A binder for this site on the Type IV secretion protein Rhs from Enterobacterales faces mixed chemistry. Aromatic and aliphatic loop residues lie beside charged and polar groups, and covering the former risks stripping water from the latter. All structures and binding effects described here are computational estimates that only experiments could confirm.

Target sequence: MQEGTLRLLTSGELRLARELFHDAINYAKVWIHCDSYLPFGLQQPQRVMAPNGEIYFRSYNYCADFSLADIVRQHLFMHEMTHVWQFQKSYNVRLHGLFFL

Starting nanobody (VHH): EVQLVESGGGVVQPGRSLRLSCAASGFTSSLSFMSWVRQAPGKGLEWIGDIDDDGDTGYNPSLKSLVTISRDDSTNTLYLQMNSLRAEDTAIYYCAKPVGSPGRKSWLWGKGTLVTVSS

Structure prediction before any mutation:
Amino acid sequence: MQEGTLRLLTSGELRLARELFHDAINYAKVWIHCDSYLPFGLQQPQRVMAPNGEIYFRSYNYCADFSLADIVRQHLFMHEMTHVWQFQKSYNVRLHGLFFL
Amino acid sequence: EVQLVESGGGVVQPGRSLRLSCAASGFTSSLSFMSWVRQAPGKGLEWIGDIDDDGDTGYNPSLKSLVTISRDDSTNTLYLQMNSLRAEDTAIYYCAKPVGSPGRKSWLWGKGTLVTVSS
């Protein structure tokens, strides 16, 4: 896979994520990148990052559909979805706080 | 105007420690992802580590035992503590942060601070 691409979750990936997170994640906002989050390609090949609620895989770890991958890659995907959930939860708290101010 | 300014660089002897600072100004919110990167003479850029708005850190495995990143949100200041410095740690050290919208992310860099490790 050439880096520089992005996609939404596959139907299989949605099924995996919903088993743990249910409706706690707004899945329509979850983008999967095959690219470096850090500038100049500085995200190390084996590192996965989700600092802005979108998941950045390098080509080393990227799968077109993690639900069809081995258990290690499925675990990697679900681990990163935990960071997505934490990001969205933090964002919702900030919006709620601004609304009451 | 948004700016990042690194400081704390200088000449140090091998084996010593040094703390670098990155002062951020022009932001209304202090919390965001921040990164340290260095460039040794004649070499490419090397990622050192990063810290997110929750204080969670990630480090280059080759440097993990030698560096610590921290932040002080009350002063909008990012820190890099470096221990047991070696001649190979001679470099210009930069801080960086993402700016712009998620779909049009770009990076703001500081001017850098030079660290020279020499006997």

Residues are numbered sequentially along each chain, not by an antibody scheme. At the outset, binder F33 rests against target Y37, L38, M49 and P51, while binder V37, L45, W47, W107 and W109 cover much of the target loop from Y37 to R47. Binder D50 forms a salt bridge with target R47. Each step modifies the current lead, which is initially this design.

## Step 1: L31N

With L31N in CDR1, predicted affinity is higher. The leucine has no stable partner, and the asparagine only grazes target Y37 and N52. A small amide may suit this polar edge better than an unused hydrophobic group, although such light contacts explain little. N31 is carried forward.

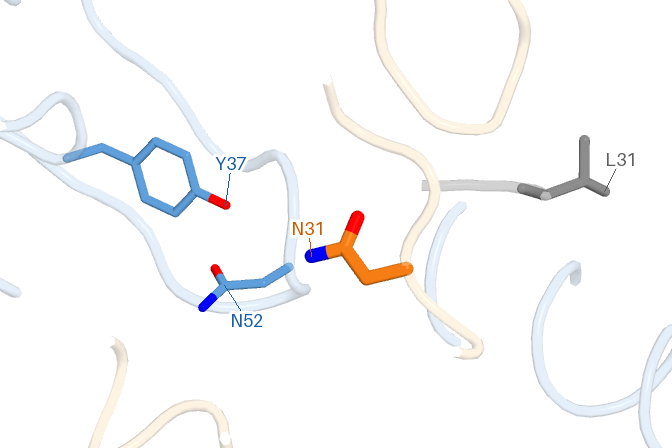
L31N near target Y37 and N52, with the old binder laid onto the new pose (old side chain gray, new orange, target residues blue). These views use one predicted model apiece and draw its polar contacts as dashes; some don't hold up in repeat predictions, and the text doesn't count them.

## Step 2: P102S

The CDR3 replacement P102S leaves predicted affinity about the same. Proline brushes target N52 and E54, whereas serine hydrogen-bonds to E54. The new bond may simply repay the cost of removing water from both partners. The current lead keeps P102.

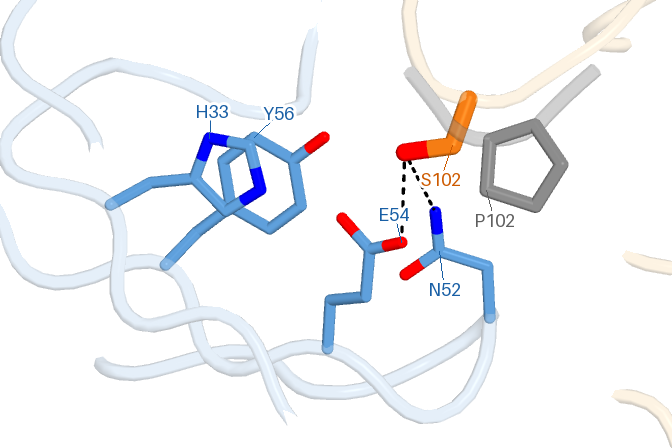
P102S beside target H33, N52, E54 and Y56.

## Step 3: K105A

K105A in CDR3 is expected to reduce affinity. Lysine lies against target Y37 and hydrogen-bonds to its backbone, while alanine makes no lasting contact. A methyl group is probably too short to reach the tyrosine, and it offers no polar group. K105 stays.

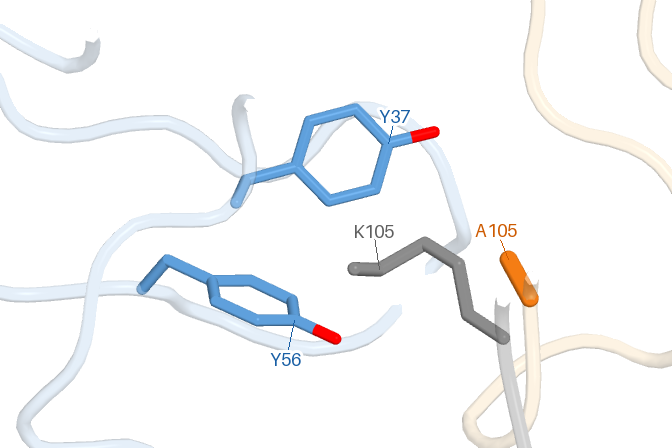
K105A with target Y37 and Y56.

## Step 4: G103R

The modelled interaction gets stronger with G103R in CDR3. Glycine scarcely reaches target E54, but arginine forms a salt bridge with it and also lies against target L6 and W31. Its long chain and flat, positive tip appear well matched to an acid flanked by nonpolar surface. R103 joins the current lead.

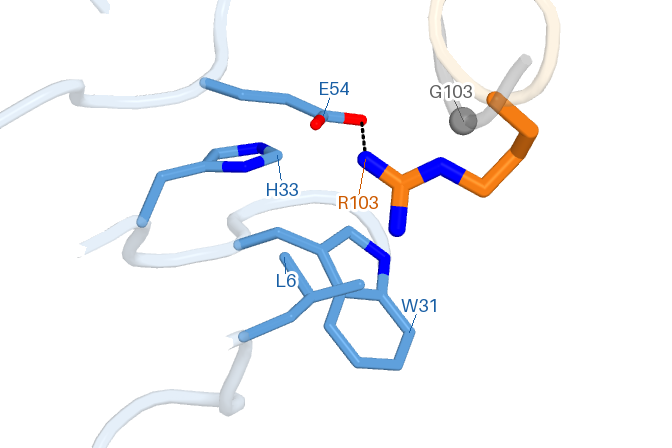
G103R with target L6, W31, H33 and E54.

## Step 5: T57I

After T57I in CDR2, predicted affinity is essentially unchanged. Neither side chain engages the target steadily, which may explain the indifference. A hydrogen bond appears elsewhere, between binder N60 and target Q44, without evident benefit. The replacement is not kept.

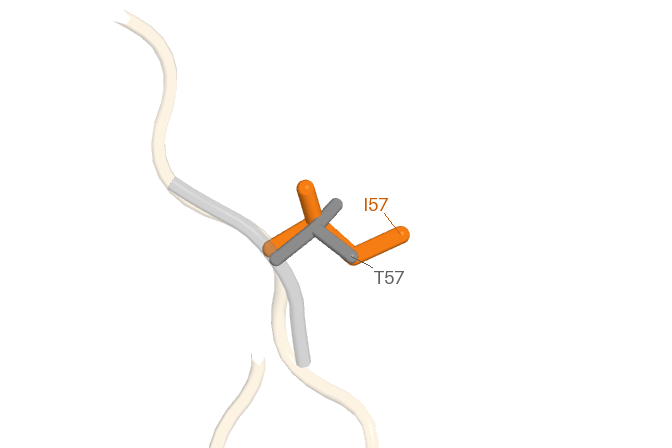
T57I, with no target residue close enough to be drawn.

## Step 6: D50W/G58D

The CDR2 pair D50W/G58D makes the modelled interaction much weaker. Binder position 50 trades its salt bridge with target R47 for packing against target M49. The new D58 pairs with R47, which glycine had hardly touched. Binder D53 also gains contact with target R94, and the backbone of binder Y59 bonds to target R47.

These additions apparently cannot make up for a relocated charge or a bulky indole, though the pair does not separate the two effects. Both replacements are dropped.

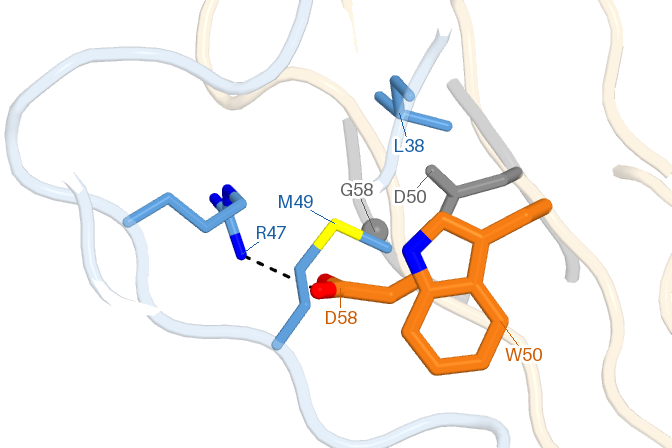
D50W/G58D with target L38, R47 and M49.

## Step 7: F33E

Predicted affinity is far lower with F33E in CDR1. Phenylalanine sits among target Y37, L38, M49 and P51, whereas the glutamate variant cannot be placed reliably on the target. Burying a carboxylate in this nonpolar patch would probably be costly. The current lead retains F33.

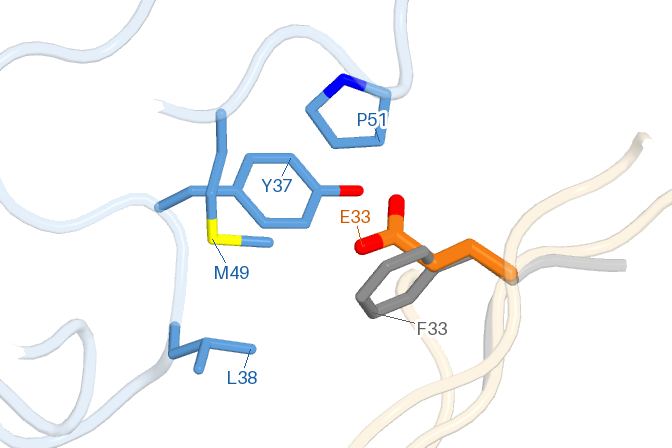
F33E laid onto the earlier design's pose, with target Y37, L38, M49 and P51.

## Step 8: P98L

P98L, near the start of CDR3, is expected to reduce affinity sharply. Proline makes only glancing contact with target Y37, and the leucine variant yields no dependable binding geometry. So slight a contact does not explain the loss; the rigid proline ring may instead help shape the loop. P98 is retained.

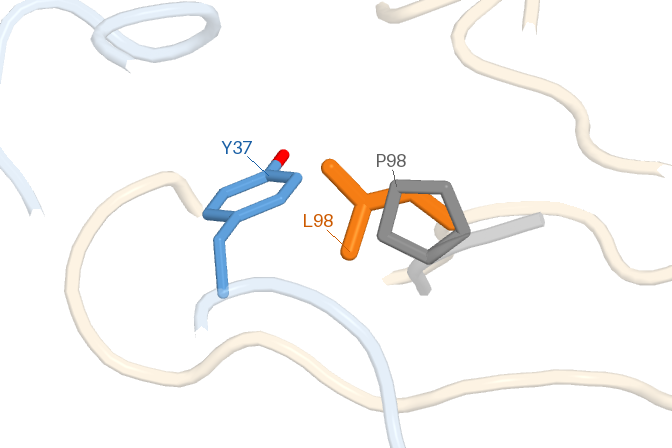
P98L beside target Y37.

## Step 9: P102N/W107M

Combining P102N/W107M in CDR3 gives a much weaker modelled interaction. Asparagine hydrogen-bonds to target E54 and the backbone of target K29, where proline had only marginal contacts. Methionine keeps tryptophan's contacts with target Y37 and L38 but loses P39.

The binder also shifts. Its D52, D53 and D54 now meet target R47, H83 and H79, respectively, but its F33 leaves target Y37 and P51, and its V37 leaves target L42. The new contacts seem a poor exchange for this hydrophobic packing, and neither replacement is kept.

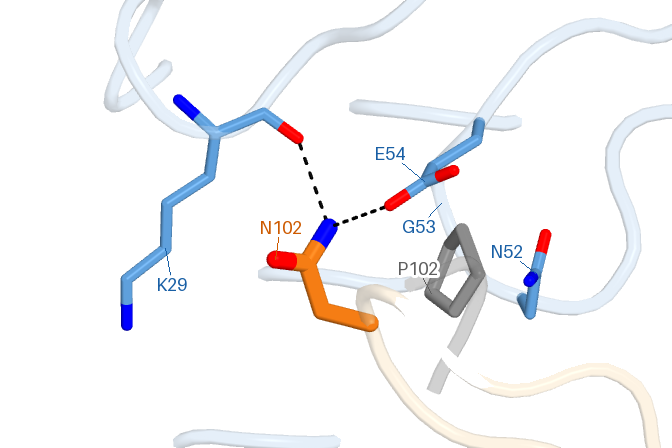
P102N with target K29, N52, G53 and E54, the old binder laid onto the new pose.

## Step 10: D53P/R103G

With D53P/R103G, predicted affinity is much lower. In CDR2, proline gives up the salt bridge between binder D53 and target R94. In CDR3, glycine forfeits the bridge to target E54 and the packing against target L6 and W31. Undoing step 4 probably accounts for some of the loss, but the share due to D53P is unknown. The current lead stands.

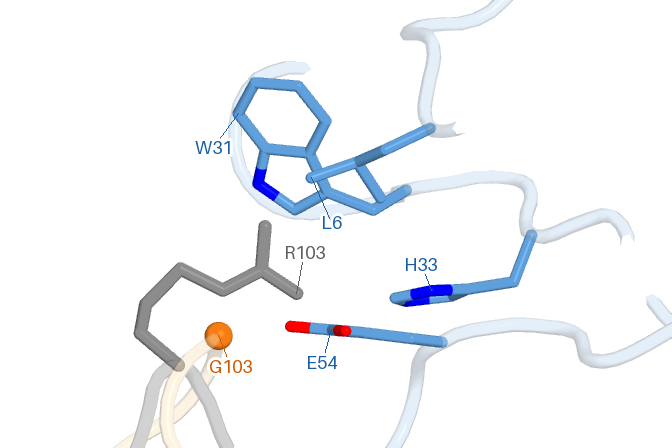
R103G with target L6, W31, H33 and E54.

## Step 11: F33M

F33M greatly weakens the modelled interaction. Methionine still touches target Y37 but loses L38, M49 and P51, and a new contact between binder P61 and target Q44 does not compensate. Hydrophobicity alone seems insufficient, perhaps because a thin, flexible chain cannot cover the same surface as a ring. F33 stays.

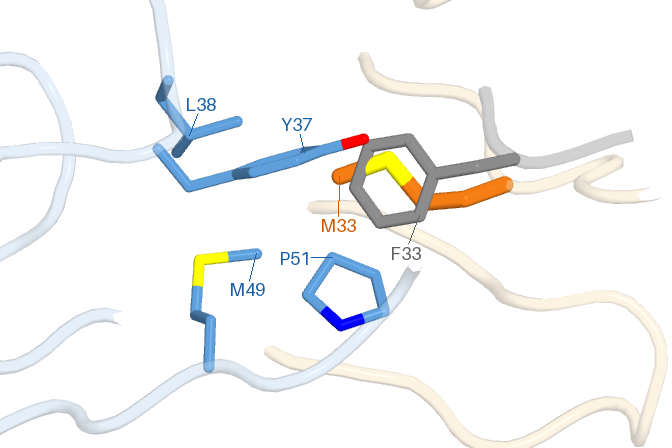
F33M with target Y37, L38, M49 and P51.

## Step 12: F33V

A large reduction in affinity is expected from F33V. No reliable pose emerges, so the valine's contacts cannot be assigned. Its short, branched side chain is unlikely to span target Y37, L38, M49 and P51 as phenylalanine does. The replacement is set aside.

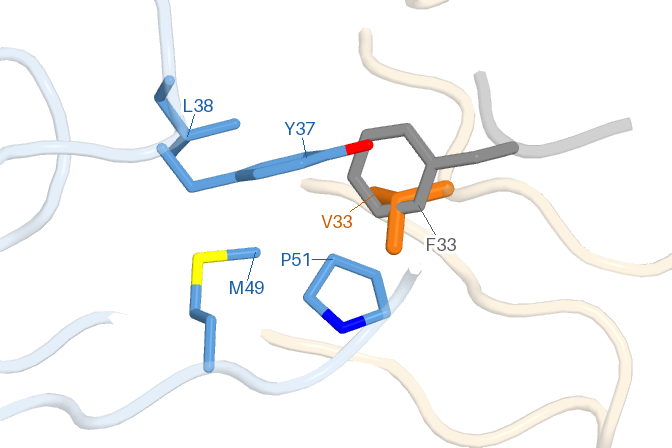
F33V near target Y37, L38, M49 and P51.

## Step 13: D50W

D50W on its own leaves predicted affinity far lower. It removes the acid that pairs with target R47, and the variant's placement becomes uncertain. This replacement is thus enough to produce a loss like that in step 6, whether through missing charge, added bulk or both. D50 is kept.

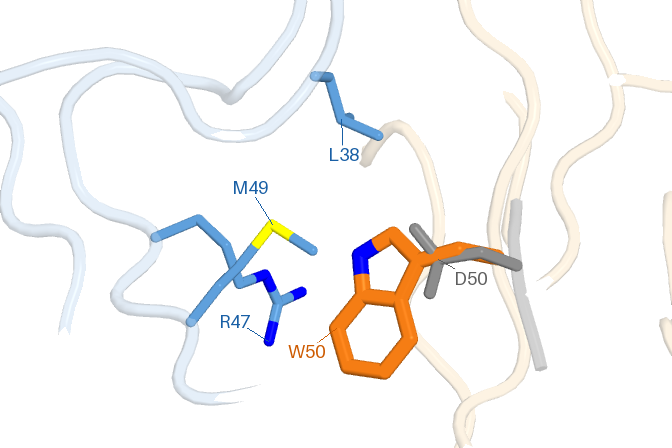
D50W with target L38, R47 and M49.

## Step 14: W107M

The modelled interaction gets weaker with W107M alone. As in step 9, contact with target P39 disappears and the binder moves, taking its F33 off target Y37 and P51 and its V37 off target L42. New contacts, from binder F33 and D52 to target R47 and from binder D53 to target H83, do not offset this.

The broad indole may therefore help seat the neighboring interface. The larger loss in step 9 suggests that P102N adds a penalty in this background. W107 remains.

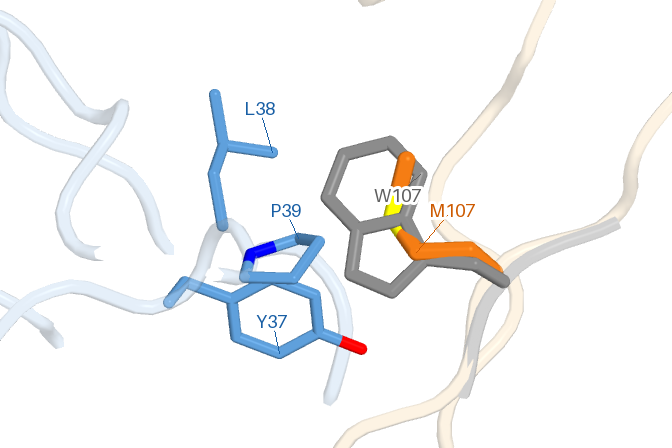
W107M with target Y37, L38 and P39, the old binder laid onto the new pose.

## Step 15: F33L

Predicted affinity is lower with F33L. Leucine holds on to target Y37 but not L38, M49 or P51, again suggesting that the ring is needed to span the patch. The loss is smaller than with methionine, a difference the contacts do not explain. The current lead is unchanged.

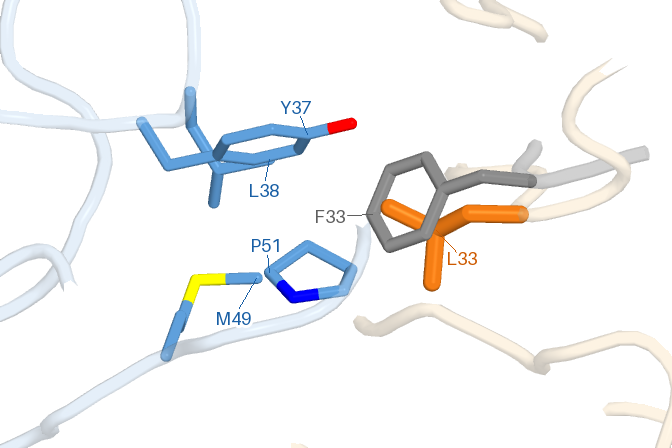
F33L beside target Y37, L38, M49 and P51.

## Step 16: D54F/K105E

D54F/K105E is expected to enhance affinity. In CDR2, an aspartate with no regular partner becomes a phenylalanine lying against the target's helical Q86, F87 and S90. In CDR3, lysine's contacts with target Y37 give way to a glutamate that packs against and hydrogen-bonds to both Y37 and N52. Binder P102 and R103 also gain packing against target N52 and E54, respectively.

The ring plausibly buries additional surface, while the carboxylate can accept hydrogen bonds from tyrosine and asparagine. Neither replacement is tested alone, so the gain belongs to the pair, and both are carried forward.

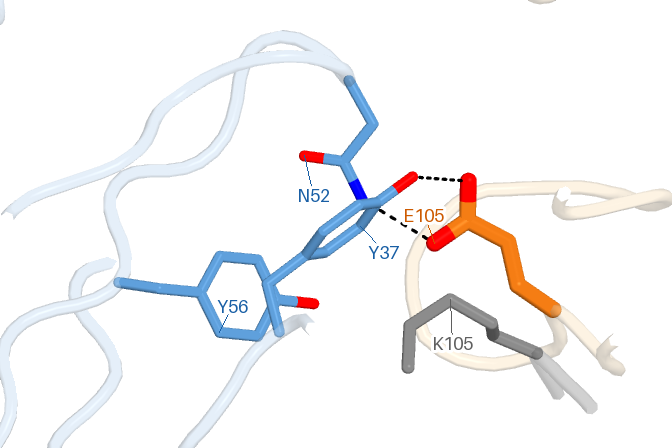
K105E with target Y37, N52 and Y56.

## Step 17: E105P

E105P weakens the modelled interaction. Glutamate's hydrogen bonds to target Y37 and N52 vanish, and proline merely skims target Y37 and Y56. The backbone of binder P102 gains a bond to target Y56 without making up the difference. As with alanine, the side chain probably lacks both reach and polarity. E105 stays.

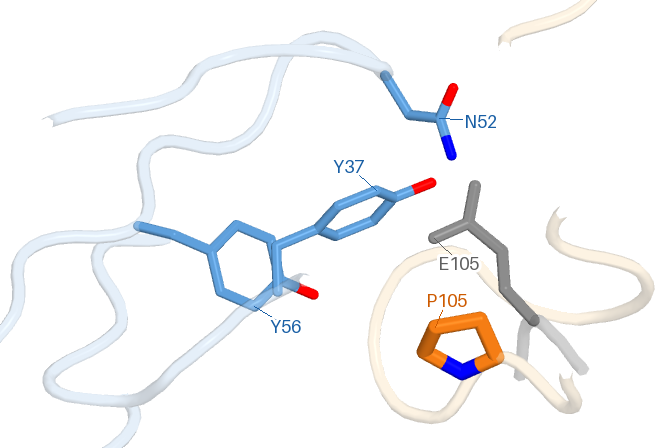
E105P with target Y37, N52 and Y56.

## Step 18: F33D

With F33D, predicted affinity is far lower. Aspartate keeps only faint contact with target Y37, M49 and P51 and none with L38, and binder P102 loses its packing against target E54. A short, charged group seems to match neither the size nor the chemistry of this patch, and it is not adopted.

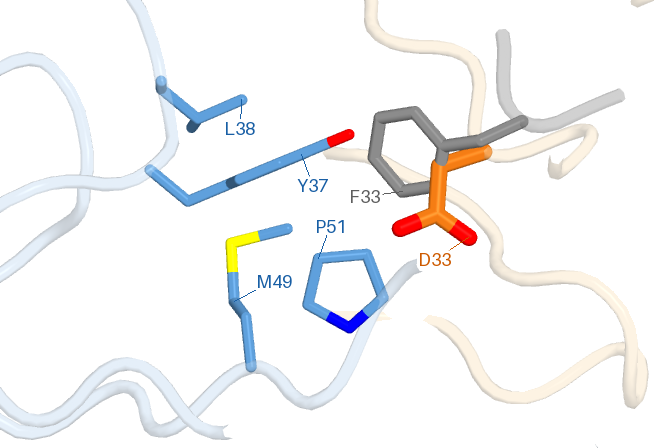
F33D with target Y37, L38, M49 and P51.

## The resulting design

The best design overall carries L31N/D54F/G103R/K105E. Its predicted affinity is far higher than that of the starting nanobody, and its interface is modelled with confidence.

Final sequence: EVQLVESGGGVVQPGRSLRLSCAASGFTSSNSFMSWVRQAPGKGLEWIGDIDDFGDTGYNPSLKSLVTISRDDSTNTLYLQMNSLRAEDTAIYYCAKPVGSPRRESWLWGKGTLVTVSS

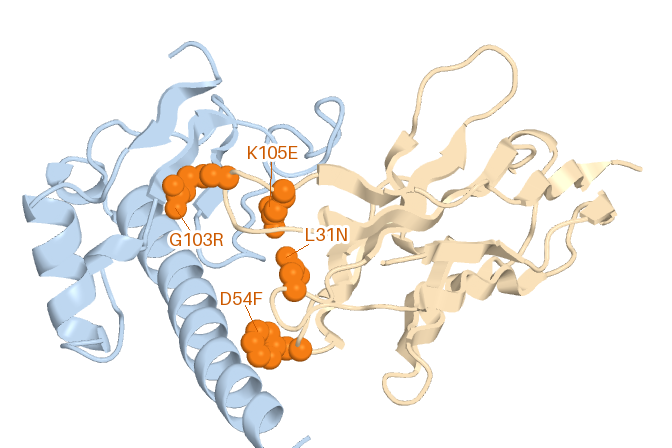
The whole final complex, with the target pale blue, the binder pale orange and side chains that differ from the start as orange spheres.

## What the target favors

The predictions favor an aromatic core over the target's hydrophobic loop. Binder F33 spans target Y37, L38, M49 and P51, and binder W107 covers target Y37, L38 and P39. The binder's framework residues V37, L45, W47 and W109 extend this surface, although they are never varied. Proline is preferred to leucine at binder position 98, where it rests against target Y37 in the final model.

Around the core, the models favor complementary charges: binder D50 opposite target R47, binder R103 opposite target E54 and, on less direct evidence, binder D53 opposite target R94. Binder position 105 does best with a long, hydrogen-bonding side chain that reaches target Y37. The preferred combination places glutamate there, together with binder F54 against the target helix. Asparagine suits binder position 31 and hydrogen-bonds to target Y37 in the final complex.

The predictions argue against acidic or aliphatic residues at binder position 33, tryptophan at 50, glycine at 103, alanine or proline at 105, and methionine at 107. They also give little reason to pursue extra peripheral hydrogen bonds or salt bridges at the expense of the central packing.